# Fitting a minibinder to a Vibrio cholerae transport protein

The surface this binder covers is built largely from beta strands and their neighbouring loops, where exposed backbone lies beside hydrophobic and charged side chains. It belongs to the target, an antibiotic transport system ATP-binding protein from Vibrio cholerae.

Target sequence: MFDLSAQGTTILVTTHYMDEAERCHRLAIMEAGEIRADDEPEKLMQQMGVNVVEIKAPALRSLKEQLLNFSQVRSAAQLGIRLRVLVHRDVIDPILWLRHTFPQLAAAELTLARPSLEDVFVTVTGKGRQ

Starting 64-residue minibinder: GPPKVYALVPPDLDPDEEVTVRFKGRTLTVRANGILAKEELAEFSDEDLRELLRLIAAAFRRAR

The two are predicted to dock like this:
Amino acid sequence: MFDLSAQGTTILVTTHYMDEAERCHRLAIMEAGEIRADDEPEKLMQQMGVNVVEIKAPALRSLKEQLLNFSQVRSAAQLGIRLRVLVHRDVIDPILWLRHTFPQLAAAELTLARPSLEDVFVTVTGKGRQ
Amino acid sequence: GPPKVYALVPPDLDPDEEVTVRFKGRTLTVRANGILAKEELAEFSDEDLRELLRLIAAAFRRAR
Repeated sequence: MFDLSAQGTTILVTTHYMDEAERCHRLAIMEAGEIRADDEPEKLMQQMGVNVVEIKAPALRSLKEQLLNFSQVRSAAQLGIRLRVLVHRDVIDPILWLRHTFPQLAAAELTLARPSLEDVFVTVTGKGRQ
Repeated sequence: GPPKVYALVPPDLDPDEEVTVRFKGRTLTVRANGILAKEELAEFSDEDLRELLRLIAAAFRRAR
């Protein structure tokens, strides 16, 4: 499939899987009959205006609910054993901000993560605040 | 060569759903989860492909 595109053939792929979409040369995010974003995957991820922090801690559902009360947090979503938190880029040190704001995170594993297409999807559709 | 264009469909569409769109004298059938590899896509400019994507998105909206 992707080898055909390297030969100059134009292919339209529709997929529900973000890891497949991320490997495409260009993508459009469709939601509710509208194109919400349309650019190269790397540019979409770069242009979100957030830093992504993964949190490994107990009680992630409760933490998610608390995080979403802050305007600095654009999105919080649980992905397996981690909570993926999108923090507005106006927050210079998002890890320090999280540890200061949430004392239960003082010893938790907090890691800056690369933005992903799932992050772009939740950002442009607003689903990351549910 | 012409730009390559790929579309992403959100997970909330039925993967078996498909629509038919008419664009520049052609009839194209697009599945919610699938591949469309046609020679005529290579003829389309980047602007044409963007318009086609809008038509596809609108077609899925009407089918719902």

All structures and binding effects here are model predictions, not experimental findings. Each candidate is made from, and compared with, the incumbent, the best design so far.

## 1. Proline 3 to leucine and valine 5 to threonine

Is binding diminished with these substitutions in the binder's first strand?

Result: No, predicted binding is enhanced, and this candidate becomes the incumbent. The old residues made little contact. Leucine now rests against target Thr9 and Ile11, while threonine hydrogen-bonds to target His25 and pairs its backbone with His25 and Arg26. Better strand pairing may explain the gain, though neither substitution is tested alone.

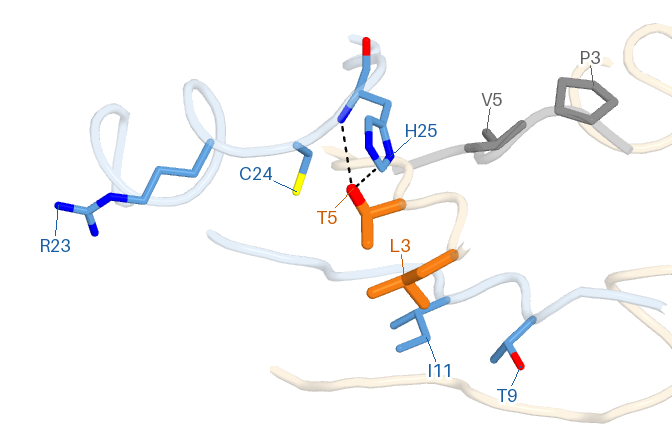
Proline 3 to leucine and valine 5 to threonine, with old side chains gray, new ones orange, and target residues, including Thr9, Ile11 and His25, blue. Dashes in these pictures mark polar contacts in a single prediction; the discussion ignores those that don't recur across predictions.

## 2. Lysine 4 to valine

Does this substitution make a weaker binder?

Result: Not weaker, just about equivalent in the model, so the incumbent stays. Backbone pairing with target Ile11 survives, while that with Thr9 goes. The lysine side chain appears dispensable.

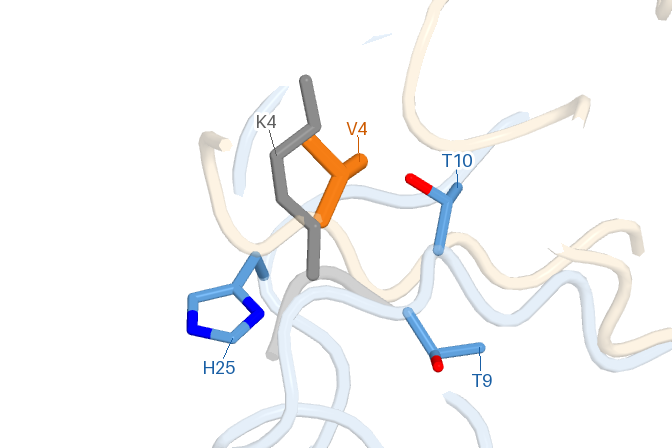
Lysine 4 to valine, with target Thr9, Thr10 and His25.

## 3. Arginine 54 to lysine

Would you expect this exchange to destabilise the complex?

Result: No, predicted stability is about the same, and arginine stays. Either side chain, in the binder's second helix, only grazes target Ile35.

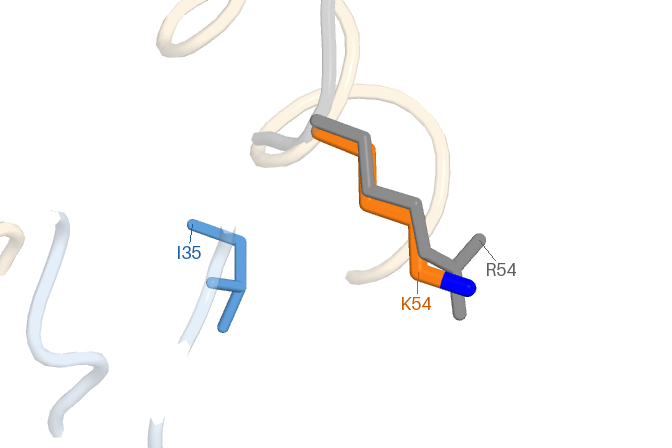
Arginine 54 to lysine, beside target Ile35.

## 4. Threonine 5 to tryptophan

Is binding diminished in this candidate?

Result: Yes, predicted binding is diminished, and threonine stays. Tryptophan keeps the strand pairing and lies against target Ile11, Cys24 and His25, but loses threonine's additional hydrogen bonds to His25. Bulk seems a poor replacement for that polar fit.

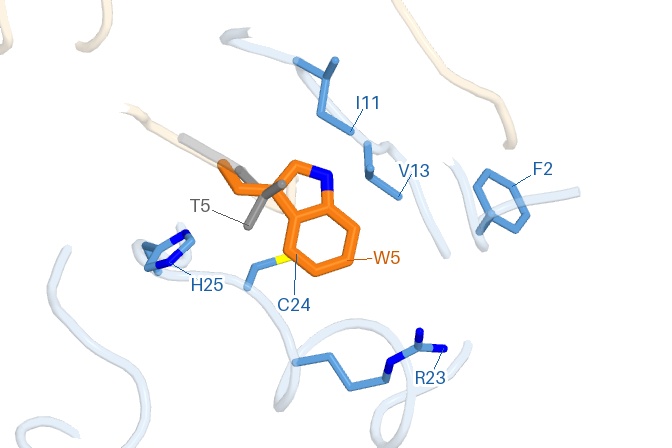
Threonine 5 to tryptophan, with target Ile11, Cys24 and His25.

## 5. Arginine 50 to tryptophan

Does this second-helix substitution weaken the binder?

Result: Yes, it is predicted to be far weaker, and arginine stays. Arginine forms a salt bridge with target Asp38, despite the like charge of target Arg26 nearby. Tryptophan contacts both, plus target Leu27 and Ala28. Losing the charge pair, accommodating a large ring, or both may explain the cost.

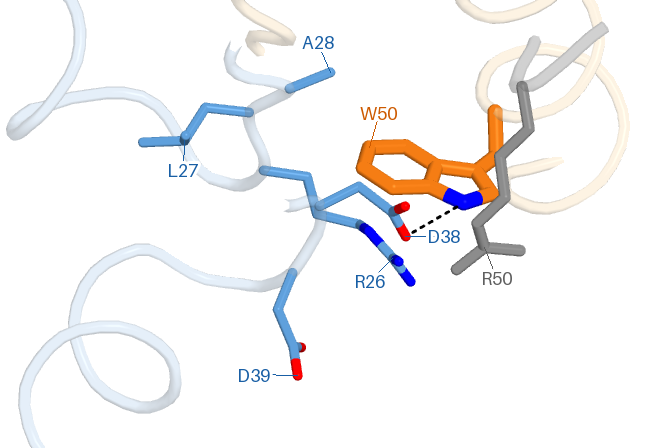
Arginine 50 to tryptophan, with target Arg26, Leu27, Ala28 and Asp38.

## 6. Isoleucine 35 to valine

Would you expect this fourth-strand substitution to destabilise the complex?

Result: No, modelled stability hardly changes, and the incumbent stands. Both side chains only brush target Ile11 and Leu12, so the missing carbon probably contributed little.

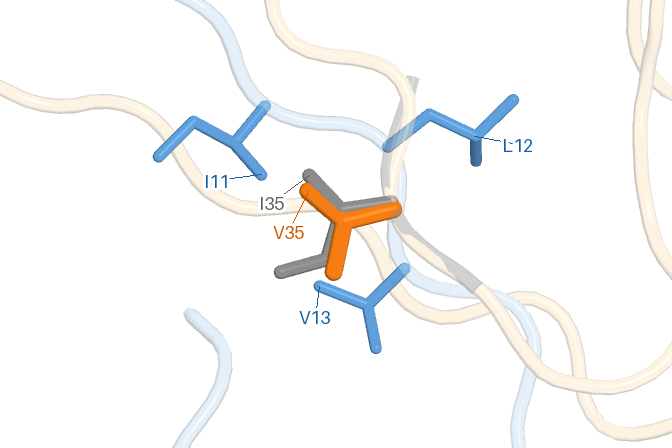
Binder isoleucine 35 to valine, with target Ile11, Leu12 and Val13.

## 7. Leucine 3 to proline and leucine 53 to valine

Is binding diminished with this pair?

Result: No, predicted binding is about level, and neither is kept. Position 3 trades target Thr9, Ile11 and His25 for Gly8, while position 53, in the second helix, trades target Leu12 for Ile35. This hints that binder Leu3 is not essential, although the substitutions could offset each other.

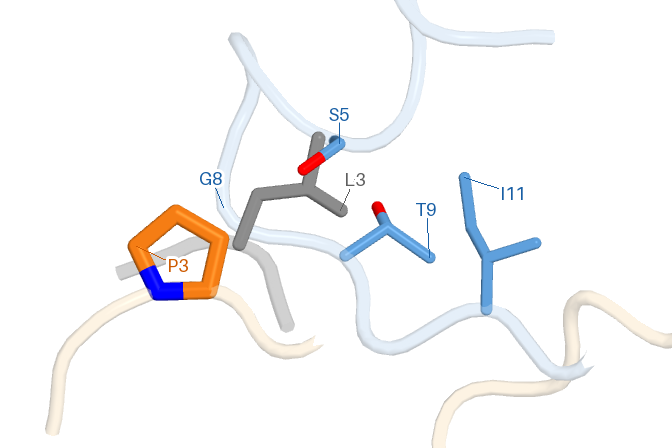
Leucine 3 to proline, with target Gly8, Thr9 and Ile11.

## 8. Proline 11 to arginine

Might this loop substitution make a weaker binder?

Result: Not weaker; it is predicted to be stronger, and becomes the incumbent. Proline lay against target Met30. Arginine reaches target His16, Met18 and Phe121, hydrogen-bonds to the His16 backbone and forms a salt bridge with target Glu118. Its length and positive charge probably both help.

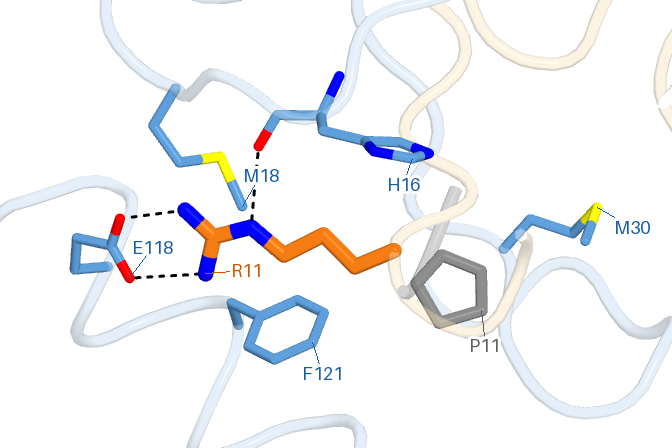
Proline 11 to arginine, with target His16, Met18, Met30, Glu118 and Phe121.

## 9. Alanine 42 to serine and arginine 54 to glutamate

Would you expect these helix substitutions to destabilise the complex?

Result: Yes, the modelled complex is destabilised, and both are dropped. Where contact was marginal, serine hydrogen-bonds to the backbone of target Gly8 and Thr10, and glutamate meets target Ile35. A charge against that hydrophobic residue, or packing lost at binder Leu8 and Leu49, could be responsible; the substitutions cannot be judged separately.

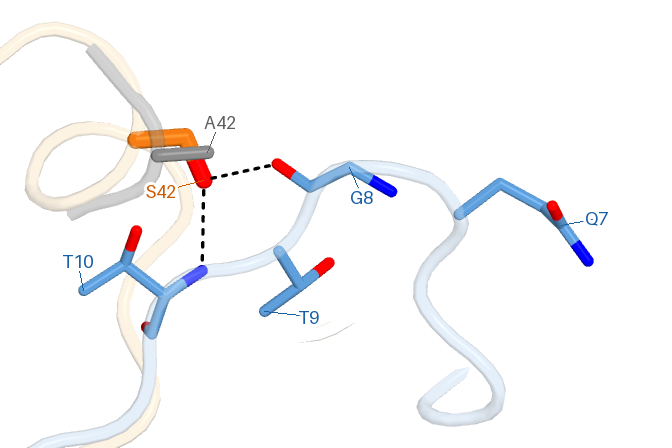
Alanine 42 to serine, with target Gln7 through Thr10.

## 10. Leucine 13 to valine

Is binding diminished with this smaller loop residue?

Result: No, predicted binding is enhanced, and valine is carried forward. The backbone hydrogen bond to target His16 remains, while leucine's contact with target Met30 disappears. These contacts do not explain the gain.

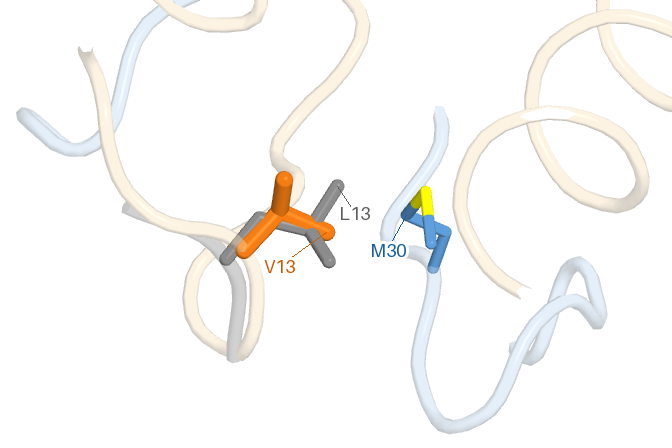
Leucine 13 to valine, with target Met30.

## 11. Phenylalanine 60 to tyrosine

Does this second-helix substitution make a weaker binder?

Result: Yes, weaker in the model, so phenylalanine stays. Both rings rest on target Met30. The added hydroxyl may be costly to bury, but the contacts show no clear cause.

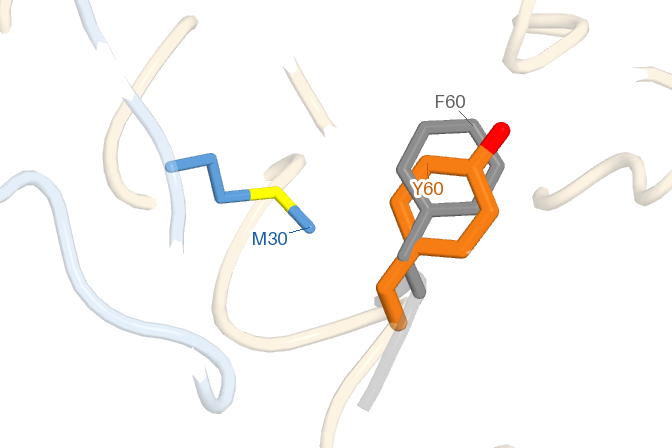
Phenylalanine 60 to tyrosine, beside target Met30.

## 12. Tyrosine 6 to asparagine and valine 13 to asparagine

Would you expect this pair to destabilise the complex?

Result: Yes, predicted stability falls, and the incumbent stays. Both positions keep their backbone hydrogen bonds, but tyrosine's packing against target Arg26 and Asp38 vanishes, along with its hydrogen bond to Asp38. That loss is a plausible cause, though position 13 may contribute.

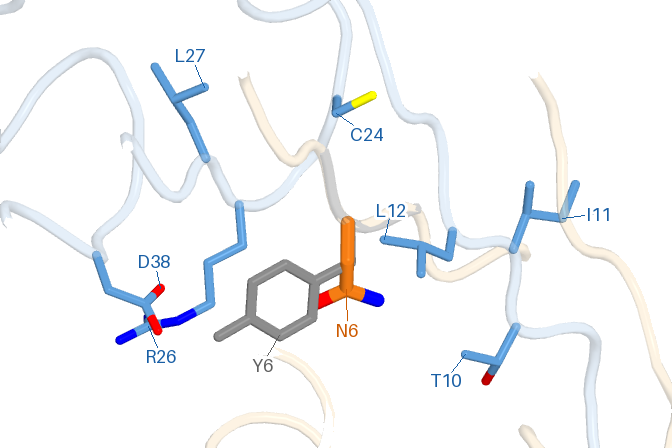
Tyrosine 6 to asparagine, with target Leu12, Arg26 and Asp38.

## 13. Lysine 38 to proline

Is binding diminished by this loop substitution?

Result: No, predicted binding is essentially unchanged, and lysine stays. Lysine only skims target Thr10 and proline makes no lasting contact, so little seems to be at stake.

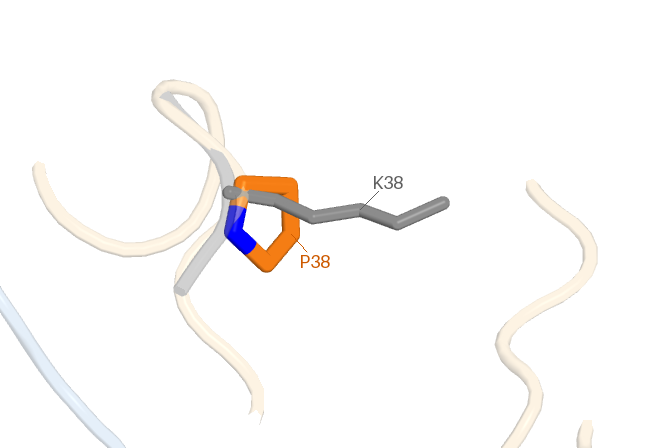
Lysine 38 to proline, with no target residue near enough to draw.

## 14. Aspartate 12 to alanine

Might this substitution weaken the binder?

Result: Yes, it is predicted to be weaker, and aspartate stays. Aspartate touches target Glu31 and hydrogen-bonds to the backbone of target Ala32; alanine does neither. Binder Pro10 and Arg11 also lose hydrogen bonds to target His16, suggesting that aspartate helps position the whole loop.

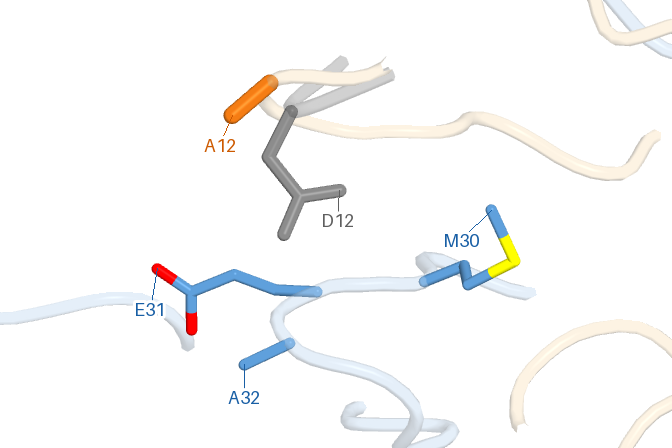
Aspartate 12 to alanine, with target Met30, Glu31 and Ala32.

## 15. Proline 2 to glutamine and leucine 36 to glutamine

Would you expect these glutamines to destabilise the complex?

Result: Yes, the modelled complex is less stable, and neither is kept. Backbone pairing persists, but position 2 stops packing against target Gly8, and position 36, in the fourth strand, against target Leu12. Polar glutamine may replace nonpolar contacts poorly at either site.

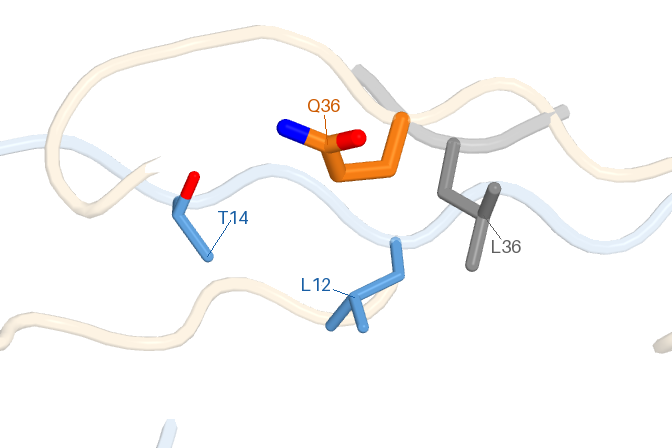
Leucine 36 to glutamine, with target Leu12 and Thr14.

## 16. Alanine 32 to arginine

Is binding diminished with arginine in this binder loop?

Result: Yes, predicted binding is diminished, and alanine stays. Alanine hardly reaches the target, whereas arginine pairs its backbone with target Thr15 and leans on His16. Binder Arg11 and Val13 lose their hydrogen bonds to that histidine, so the newcomer may displace more useful interactions.

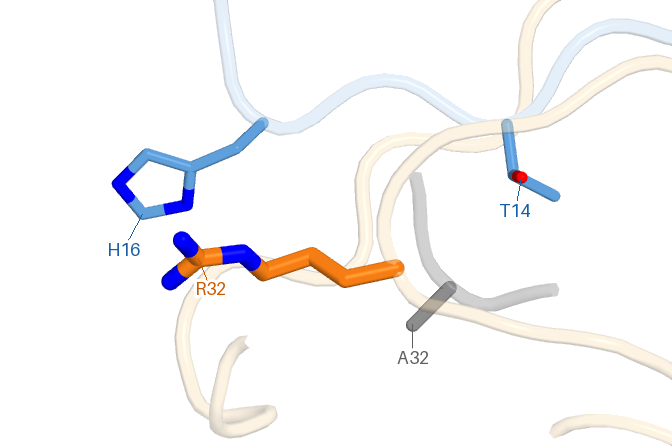
Binder alanine 32 to arginine, with target Thr14 and His16.

## 17. Asparagine 33 to aspartate

Does this loop substitution make a weaker binder?

Result: Yes, weaker by prediction, so asparagine stays. Both residues lie only loosely against target Thr14 and Thr15, yet binder Pro10 and Arg11 lose hydrogen bonds to target His16. The new charge may act indirectly by shifting neighbouring loops.

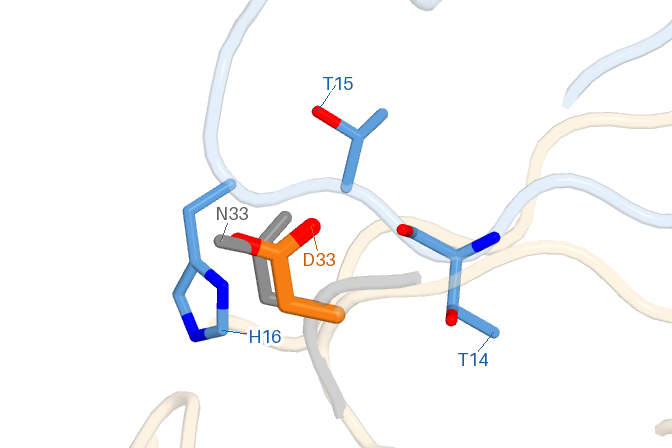
Asparagine 33 to aspartate, with target Thr14, Thr15 and His16.

## 18. Leucine 36 to valine

Would you expect this substitution to destabilise the complex?

Result: Yes, computed stability drops, and leucine stays. Valine keeps both backbone pairing and side-chain contact with target Leu12, though binder Gly1 loses its backbone bond to target Ser5. The shorter side chain may fit less snugly, but the contacts do not settle this.

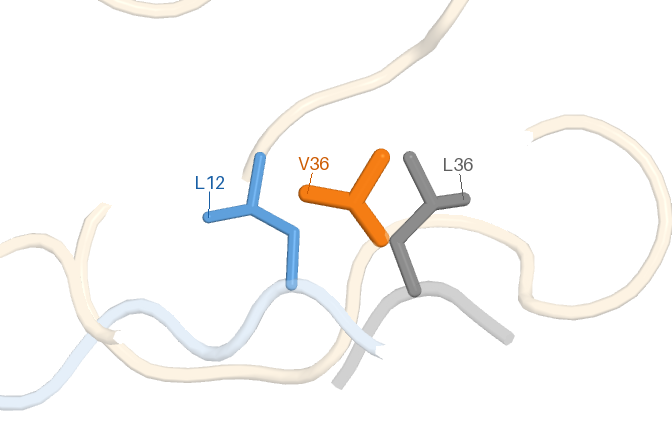
Leucine 36 to valine, beside target Leu12.

## The best design and what the target wants

The best design is candidate 10, predicted to bind far better than the start. It carries proline 3 to leucine, valine 5 to threonine, proline 11 to arginine and leucine 13 to valine.

Final sequence: GPLKTYALVPRDVDPDEEVTVRFKGRTLTVRANGILAKEELAEFSDEDLRELLRLIAAAFRRAR

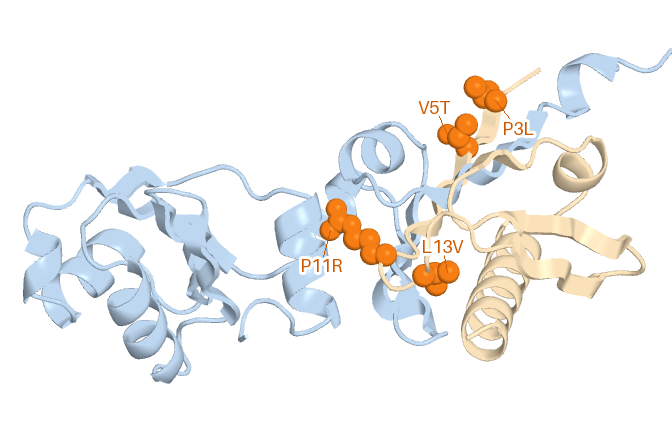
The final complex, with the target pale blue, the binder pale orange and side chains that differ from the start as orange spheres.

The predictions favor a binder whose first strand pairs with target Thr9 to Thr15 on one side and His25 to Met30 on the other. Along that strand, they favor a small hydrogen-bonding threonine at position 5 and probably tyrosine at 6. In the following loop, they favor binder Arg11 reaching target Glu118, binder Asp12 bonding to target Ala32, and compact valine at 13.

Elsewhere on the binder, the preferred side chains are leucine at 36 against target Leu12, positively charged arginine at 50 near target Asp38, and nonpolar phenylalanine at 60 against target Met30. Binder positions 4, 35, 38 and 54 tolerate the single substitutions tried, without gain.

The predictions disfavor tryptophan at binder positions 5 and 50, and the charges tried at 32 and 33, which accompany lost hydrogen bonds to target His16. New contacts alone are a poor guide, since several candidates gain them and are still predicted to bind more weakly.